The surface covered by this antibody Fv combined a greasy patch between helices, a rim of polar loops and part of the C-terminal tail. It belonged to an HTH hxlR-type domain-containing protein from Alphaproteobacteria. All structures here were modelled, so every effect on binding is a prediction, not a measurement.

The target sequence: MTYQPKRAPLEPCPVEEVLSIIGGKWKARILLLTSLGHETFSALGKMLPDAPDQVLATQLKALVDDGMLTKSAPTSVNGAGARYALTTDGQSMMTLLDSISDWGMARLEAKGHGWIPPGEKAA

The starting Fv: VH: EVQLEQSGAELMKPGASVKISCKATGYGSSIFHAEWIKQRPGHSLEWIGEIIAFLGYAYYNEKVKGKVTFTADASSNTAYMQLSSLTSEDSAVYYCARKLSGGEYWGQGTTLTVSS VL: DIELTQSPATLSVTPGDSVSLSCRASQSVGKGLHWYQQKSHESPRLLIKYADELLSGIPSRFSGSGSGTDFTLSINSVETEDFGVYFCQQSMDPPKTFGGGTKLDIK

Modelled complex:
Amino acid sequence: MTYQPKRAPLEPCPVEEVLSIIGGKWKARILLLTSLGHETFSALGKMLPDAPDQVLATQLKALVDDGMLTKSAPTSVNGAGARYALTTDGQSMMTLLDSISDWGMARLEAKGHGWIPPGEKAA
Amino acid sequence: EVQLEQSGAELMKPGASVKISCKATGYGSSIFHAEWIKQRPGHSLEWIGEIIAFLGYAYYNEKVKGKVTFTADASSNTAYMQLSSLTSEDSAVYYCARKLSGGEYWGQGTTLTVSS
Amino acid sequence: DIELTQSPATLSVTPGDSVSLSCRASQSVGKGLHWYQQKSHESPRLLIKYADELLSGIPSRFSGSGSGTDFTLSINSVETEDFGVYFCQQSMDPPKTFGGGTKLDIK
Repeated sequence: MTYQPKRAPLEPCPVEEVLSIIGGKWKARILLLTSLGHETFSALGKMLPDAPDQVLATQLKALVDDGMLTKSAPTSVNGAGARYALTTDGQSMMTLLDSISDWGMARLEAKGHGWIPPGEKAA
Repeated sequence: EVQLEQSGAELMKPGASVKISCKATGYGSSIFHAEWIKQRPGHSLEWIGEIIAFLGYAYYNEKVKGKVTFTADASSNTAYMQLSSLTSEDSAVYYCARKLSGGEYWGQGTTLTVSS
Repeated sequence: DIELTQSPATLSVTPGDSVSLSCRASQSVGKGLHWYQQKSHESPRLLIKYADELLSGIPSRFSGSGSGTDFTLSINSVETEDFGVYFCQQSMDPPKTFGGGTKLDIK
């Protein structure tokens, strides 16, 4: 049995707006890496080896479309790709991600998943 | 204002292991990142790698693979770098650094001396 | 790995002189080239990011230029506090790499 509210459709939820922007496996990771200076497709790909190139490209486009990143034209002819940079909205989103990370880290530690670098087992 | 305080100088024998710490203060974010840089006397700076601890990502320069391990402790906002199987080539000053919006912050350096 | 070659290795100048330091990358890094200053017994300090963006608090006598493979740090009218070693660093393709440094000495 599905629940149906009897009143007018719900107003947009502010939390849902945030989730629509950063939801999924890759977007938060991309925003953080960009904020840390990994600002090209090549650099992000090296930092996220489990993301296929087509997935990474789609995620970057979505973040640009949502106003979190800007994409600059290449400044060199021969291989420096476009630079992705946080917008003002992207910077304020990083503040929210900080708070989310605080809450999530405690839960991961309780499950024994602490801070586990790639290729290591939990201590 | 962010400040990075590294652990003190270490005098070690070959074959030992050492763990250098880097504690951030004045930093309210739990998104933890640290980069590590080596500088031998009379040499340039050498990027060792970085950890983004809450994502479980670490990147090591291939030149140090198997020698260096990054860990971190969110509750104390401290990053660690462990060097194993020390040799005289590991004698250097080691810096931790973090990039944040508005700037880049460096620890004071930790001098490691490895001698027999 | 992207290799950065700095020249000259040492510059001896008198305060008031203007100088240019060169950094050349083994392959294009776009504008992902940064300049650091390191004084004796100190940690490196970032001066310029992305080839030409001067950090807040850095004197305007410092400037950077270049894109791709060839980059220049310029200091107009060198002051006594400017002596030290200058490093370029690229961040476009991991591993991040540094140049060998240019030592700016008093003549």

Numbering runs sequentially along each chain; H: and L: mark the antibody's heavy and light chains, and unprefixed residues belong to the target. Initially, CDR-H2 lay across Leu32, Leu36 and Met47, while the light chain met Glu39, Ser42, Lys46 and Arg83. Each variant was built on the baseline, the best design up to that point.

We begin with H:I31V, in CDR-H1, where the isoleucine had no steady contact with the target. The predicted binding call was no change, and the replacement was dropped. Valine rested against Leu32 and Asp98, but exchanging such similar branched side chains apparently mattered little.

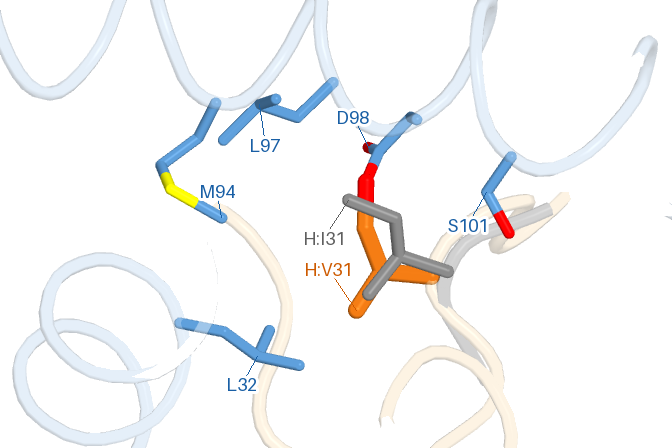
H:I31V near Leu32 and Asp98, with the old side chain gray, the new one orange and target residues blue. These views use one predicted model apiece and draw its polar contacts as dashes; a bond that most other predictions lack is treated as absent in the text.

Next came H:S30K + L:P94L + L:K96R. H:Ser30 had hydrogen-bonded to Asp102; in CDR-L3, the proline lay against Lys46 and the lysine only grazed Leu36 and His38. This variant won on predicted affinity and became the baseline. L:Leu94 kept the backbone hydrogen bond to Lys46 and also reached His38 and Met47, while L:Arg96 bonded to the Leu36 backbone. H:Lys30 made only glancing contact, and L:Glu53 lost its salt bridge to Arg83. The fuller CDR-L3 fit plausibly outweighed those losses.

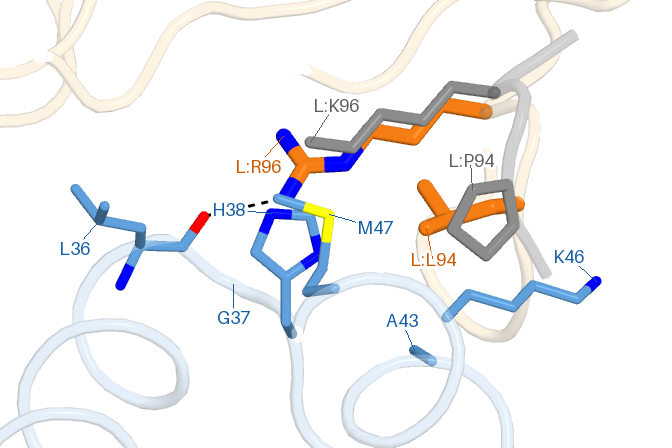
L:P94L and L:K96R among Leu36, His38, Lys46 and Met47.

In H:Y57R + L:Y50K + L:D93N + L:L94I, the departing H:Tyr57 had touched Lys46, Met47 and Pro49, and L:Tyr50, in CDR-L2, had held Glu39 and Arg83. L:Asp93 had bonded to Ser42 and Lys46, beside L:Leu94. The variant was predicted to associate less readily than the baseline and was discarded. The pose shifted. H:Arg57 found Asp50 and L:Asn93 found Arg83, but L:Lys50 held nothing steadily and L:Ile94 kept only His38. Loosening the light chain's grip probably cost more than the new bonds returned.

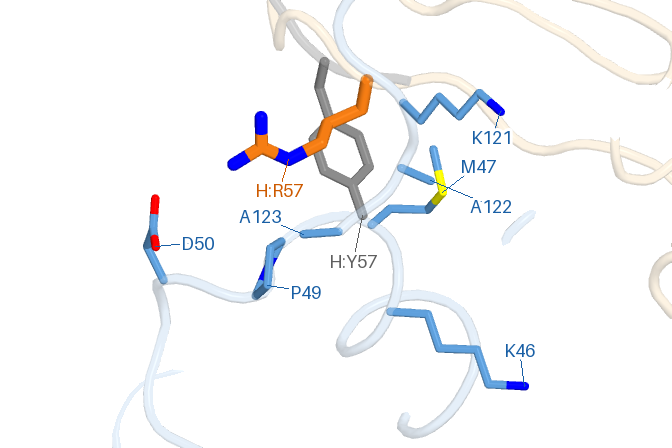
H:Y57R near Lys46, Met47, Pro49 and Asp50.

H:S101L replaced a CDR-H3 serine that had no settled partner. In the model, the target was engaged about as well as before, so serine stayed. Leucine reached Gln91 and Met94, but that peripheral packing seemed to add little.

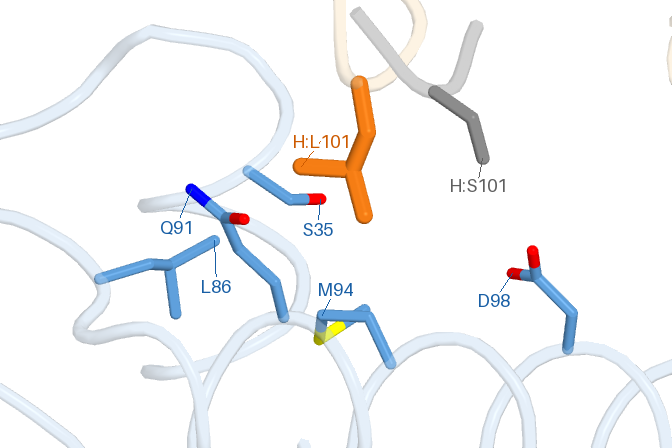
H:S101L beside Gln91 and Met94.

H:E50Y + H:A53Q + L:L94Y enlarged side chains already in contact: H:Glu50 with His38 and Met47, H:Ala53 with Trp115, and L:Leu94 with His38, Lys46 and Met47. Interaction was predicted to be strongly disfavoured, and the variant was rejected. No reliable binding arrangement emerged, so there were no new contacts to read. Crowding by both tyrosines around His38 was one possible cause.

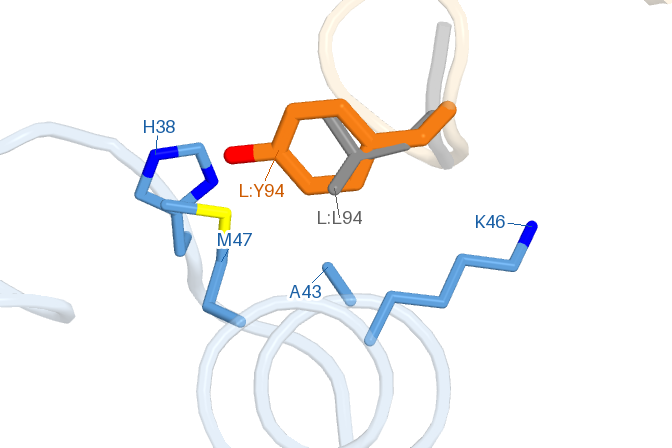
L:L94Y laid onto the earlier design's pose, near His38, Ala43, Lys46 and Met47.

Then came H:K30V + H:L55Q + L:Y50K. H:Lys30 had brushed the helix around Asp102, H:Leu55 had covered Arg29, Leu32 and Leu33, and L:Tyr50 had held Glu39 and Arg83. The computed call was a loss, leaving the baseline unchanged. In a shifted pose, valine met Ser101 and Asp102, glutamine gave up Leu33, and L:Lys50 formed a salt bridge with Glu39. That charge pair may have been poor compensation for losing an aromatic ring and putting an amide on a greasy patch.

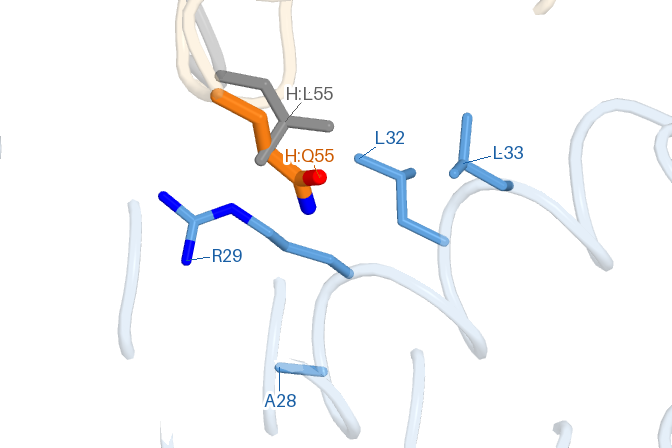
H:L55Q against Arg29, Leu32 and Leu33.

With H:F32L + H:I52M + L:E53W, the main contact at stake was that of H:Ile52 with Leu36 and Met47; H:Phe32 had no steady partner, and L:Glu53 only skimmed Arg83. The variant lost on predicted affinity and was set aside. Methionine extended to Leu33, the other new side chains found no lasting contact, and L:Arg96 moved its backbone bond from Leu36 to Gly37. These contacts did not explain the loss.

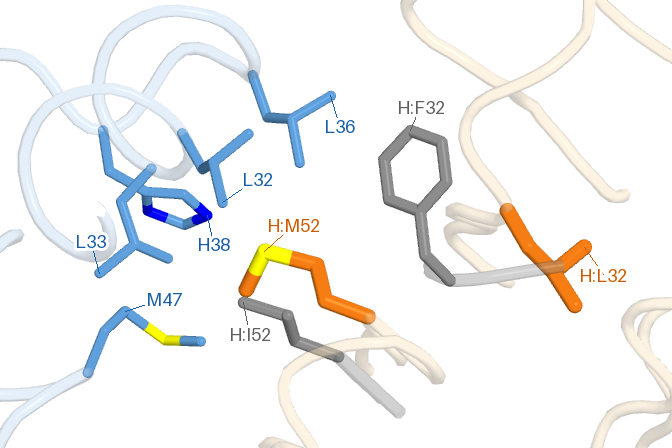
H:I52M and H:F32L, with Leu33, Leu36 and Met47.

H:Y57L removed the CDR-H2 tyrosine that hydrogen-bonded to the Lys46 backbone and lay on Met47 and Pro49. This variant was predicted to associate more readily and became the baseline. Leucine only brushed Leu33, Met47, Leu48 and Pro118, but H:Lys30 settled on Asp102 and H:Phe54 on Ser101, while H:Glu50 left Met47. The benefit belonged to this single replacement, perhaps because a smaller side chain let the neighbouring loops seat better.

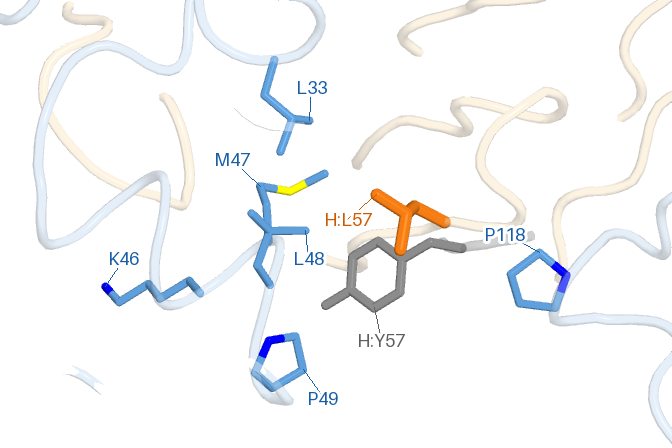
H:Y57L among Leu33, Lys46, Met47, Pro49 and Pro118.

Next door, H:G56N added a side chain where glycine had just grazed Ile116 and Pro118. Modelled engagement was about equal to the baseline's, and glycine remained. Asparagine leaned on Pro118, suggesting that the tail offered room but little reward.

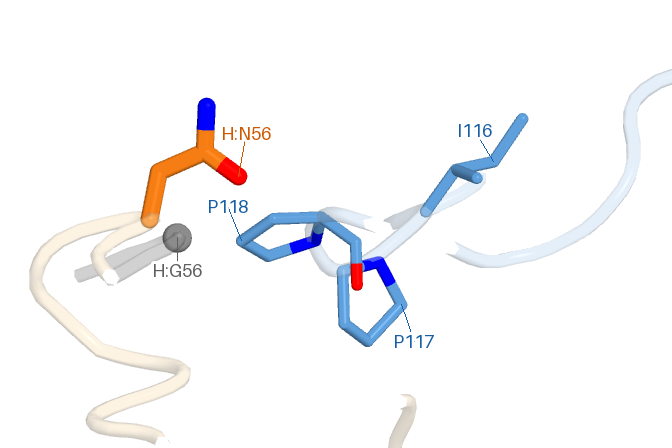
H:G56N beside Ile116, Pro117 and Pro118.

H:E50D + H:F54W + L:S91R + L:L94G altered both chains. H:Glu50 had bonded to His38; H:Phe54 had covered Leu32, Ser101 and Met105; L:Ser91 had grazed Gly37; and L:Leu94 had sat among His38, Lys46 and Met47. Binding was computed to be strongly disfavoured, and nothing was kept. Aspartate still reached His38, tryptophan hydrogen-bonded to Ser101 but left Met105, and arginine gained nothing. Glycine lost the leucine's contacts, and neighbouring L:Asp93 let go of Ser42. An emptied, more flexible CDR-L3 was a likely contributor.

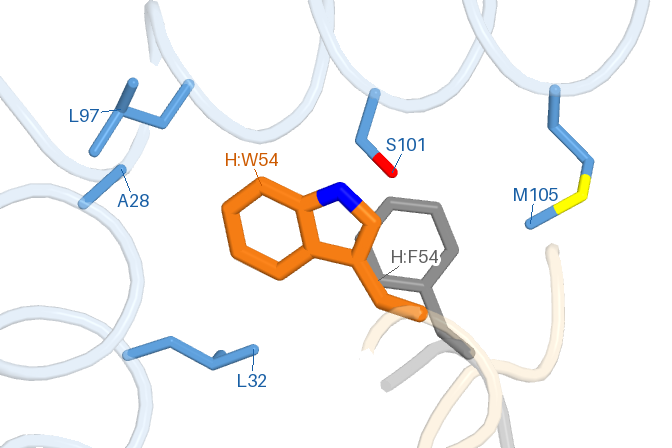
H:F54W near Leu32, Ser101 and Met105.

H:I31V returned on this newer baseline, where the isoleucine rested on Leu32. The predicted call was no change, so isoleucine stayed. Valine touched Asp98 instead, apparently an even trade.

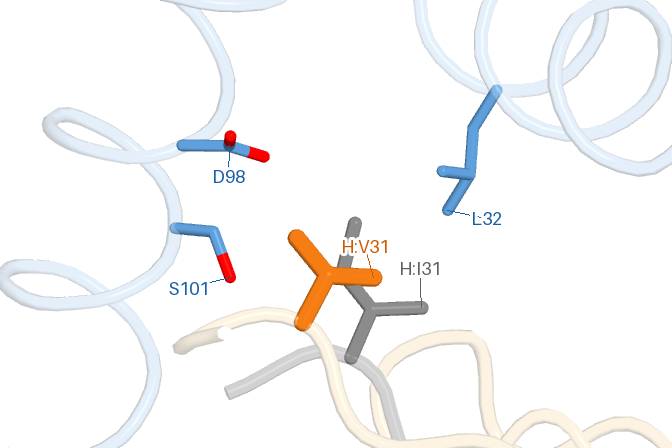
H:I31V with Leu32, Asp98 and Ser101.

In H:K30S + H:G56N + L:M92E, the lysine had lain against Asp102, the glycine near the tail, and the CDR-L3 methionine against Thr40. The variant beat the baseline on predicted affinity and replaced it. The restored serine hydrogen-bonded to Asp102, while asparagine merely skimmed the tail. L:Glu92 kept the backbone bond to Thr40, touched Ala80 and bonded to the Gly81 backbone. L:Arg96 exchanged Leu36 for Gly37 and His38. Since H:G56N alone had been neutral, the new polar bonds were the likelier explanation.

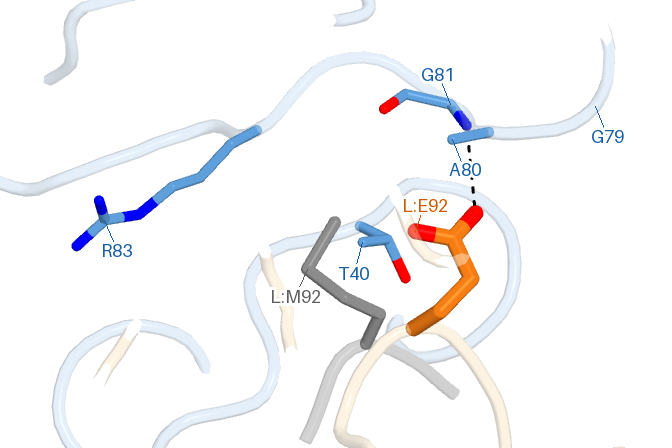
L:M92E near Thr40, Ala80, Gly81 and Arg83.

H:S30G + H:A53S + H:F54M + H:L55F reworked the heavy chain's contacts. The old serine had bonded to Asp102 and the alanine to Trp115, while phenylalanine and leucine shared Leu32 and reached Ser101 and Leu33, respectively. The variant was expected to associate less readily and was dropped. Glycine held Asp102 through its backbone, and H:Ser53 lost the Trp115 hydrogen bond. Methionine added Leu97, while the new phenylalanine met Ala28 and Arg29 but left Leu33. L:Glu92 even gained a salt bridge to Arg83. Shape on the hydrophobic patch may have mattered more than added contacts.

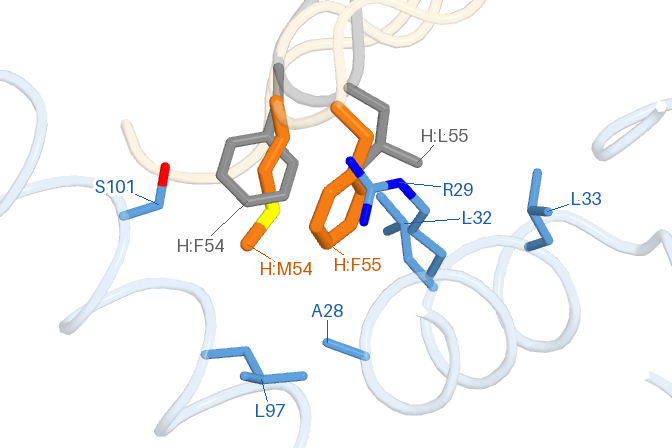
H:F54M and H:L55F over Arg29, Leu32, Leu33 and Leu97.

Next was H:H33N + H:I52V + H:L100R + L:K31S. The histidine and isoleucine had flanked Leu36, the CDR-H3 leucine had no steady partner, and the CDR-L1 lysine had hardly reached Thr75. The target was predicted to be engaged better, and this became the baseline. The smaller asparagine and valine both retained Leu36, H:Leu57 settled onto Leu33, and H:Phe54 left Ser101. L:Ser31 made no lasting contact, but H:Arg100 formed a salt bridge with Asp98. That pairing was an attractive explanation, though it was never isolated.

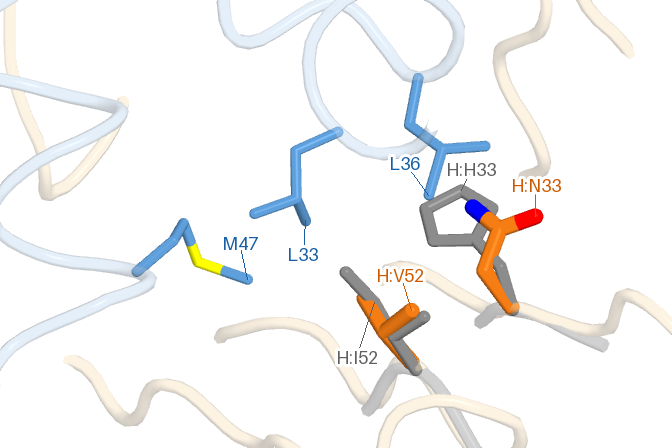
H:I52V and H:H33N around Leu36, with Leu33 and Met47.

H:I31V came up again, with the isoleucine now touching Leu32, Asp98 and Ser101. Computed binding was essentially unaffected, and the baseline stood. Valine gave up only Ser101, so the extra methyl group seemed dispensable.

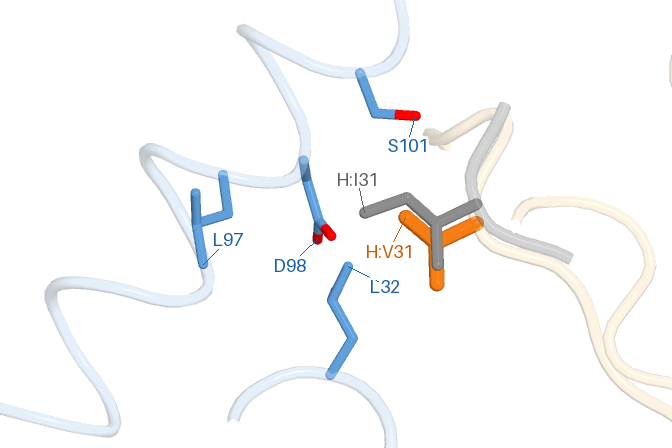
H:I31V beside Leu32, Leu97, Asp98 and Ser101.

H:N33R + H:R100I + H:S101N + L:R96I replaced the asparagine on Leu36, the arginine paired with Asp98, a serine now bonded backbone to backbone with Ser35, and the arginine holding Gly37 and His38. The predicted call was a large loss, and the variant was discarded. H:Arg33 lay across Leu32 and Leu36, the other new residues had no steady contacts, and L:Leu94 slipped off His38. Stripping polar anchors while placing a charge among leucines probably accounted for the drop.

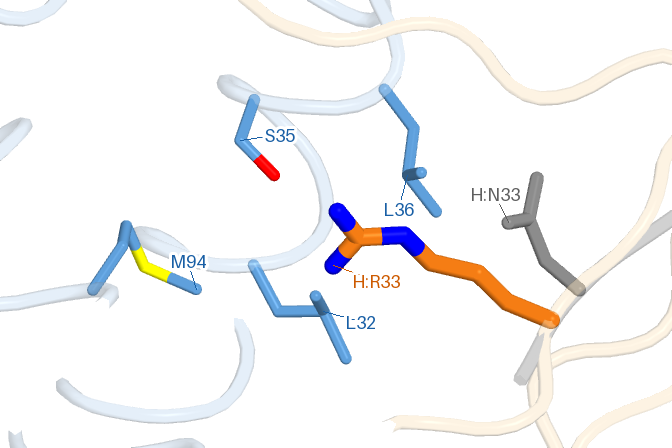
H:N33R near Leu32, Ser35 and Leu36.

H:G28K + H:A53S + L:G32A changed marginal positions: H:Gly28 in CDR-H1 just reached Asp102, H:Ala53 now only brushed Trp115, and L:Gly32 in CDR-L1 had no stable contact. The variant roughly tied on predicted affinity and was not kept. The new side chains remained equally marginal, and small gains and losses of packing elsewhere seemed to cancel.

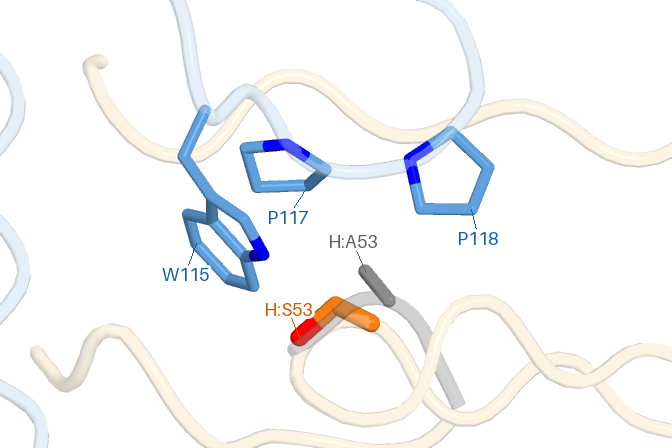
H:A53S beside Trp115, Pro117 and Pro118.

The best design overall was therefore the baseline established by H:H33N + H:I52V + H:L100R + L:K31S, which also carried H:G56N + H:Y57L + L:M92E + L:P94L + L:K96R. It was predicted to bind far better than the starting Fv, with a confidently modelled interface.

Its sequence: VH: EVQLEQSGAELMKPGASVKISCKATGYGSSIFNAEWIKQRPGHSLEWIGEIVAFLNLAYYNEKVKGKVTFTADASSNTAYMQLSSLTSEDSAVYYCARKRSGGEYWGQGTTLTVSS VL: DIELTQSPATLSVTPGDSVSLSCRASQSVGSGLHWYQQKSHESPRLLIKYADELLSGIPSRFSGSGSGTDFTLSINSVETEDFGVYFCQQSEDLPRTFGGGTKLDIK

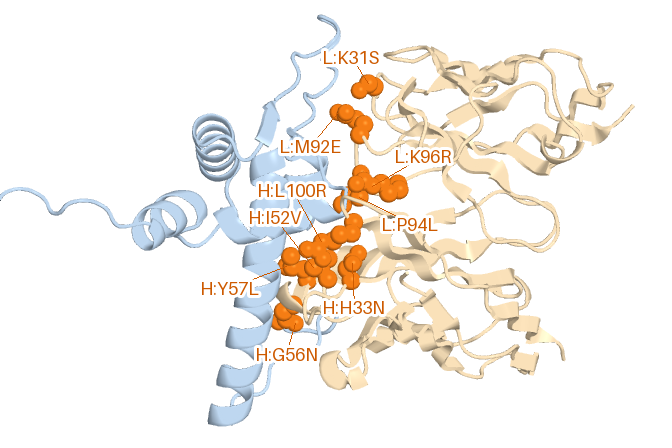
The final complex, with the target pale blue, the binder pale orange and side chains that differ from the start as orange spheres.

So what did this target want? Over Leu32, Leu33 and Leu36, the predictions favoured a compact, mostly hydrophobic cover: H:Val52, H:Phe54, H:Leu55 and H:Leu57, with isoleucine or valine at H:31 and a small, neutral H:Asn33. Leucine over tyrosine at H:57 was the only gain traced to a single replacement. L:94 was best served by leucine, nestled among His38, Ala43, Lys46 and Met47.

Around that core, the predictions favoured matched polar partners: H:Arg100 for Asp98, H:Ser30 for Asp102, H:Glu50 and L:Arg96 for His38, L:Asp93 for Ser42 and Lys46, L:Glu92 for the Gly81 backbone, and L:Tyr50 for Glu39 and Arg83.

The changes to avoid, with the caveat that they were only seen in combination, were bulk or glycine at L:94, lysine at L:50, glutamine or arginine on the leucine patch, and removal of the arginine anchors. Extra packing at the margins, toward Gln91 or Pro118, brought no predicted gain by itself.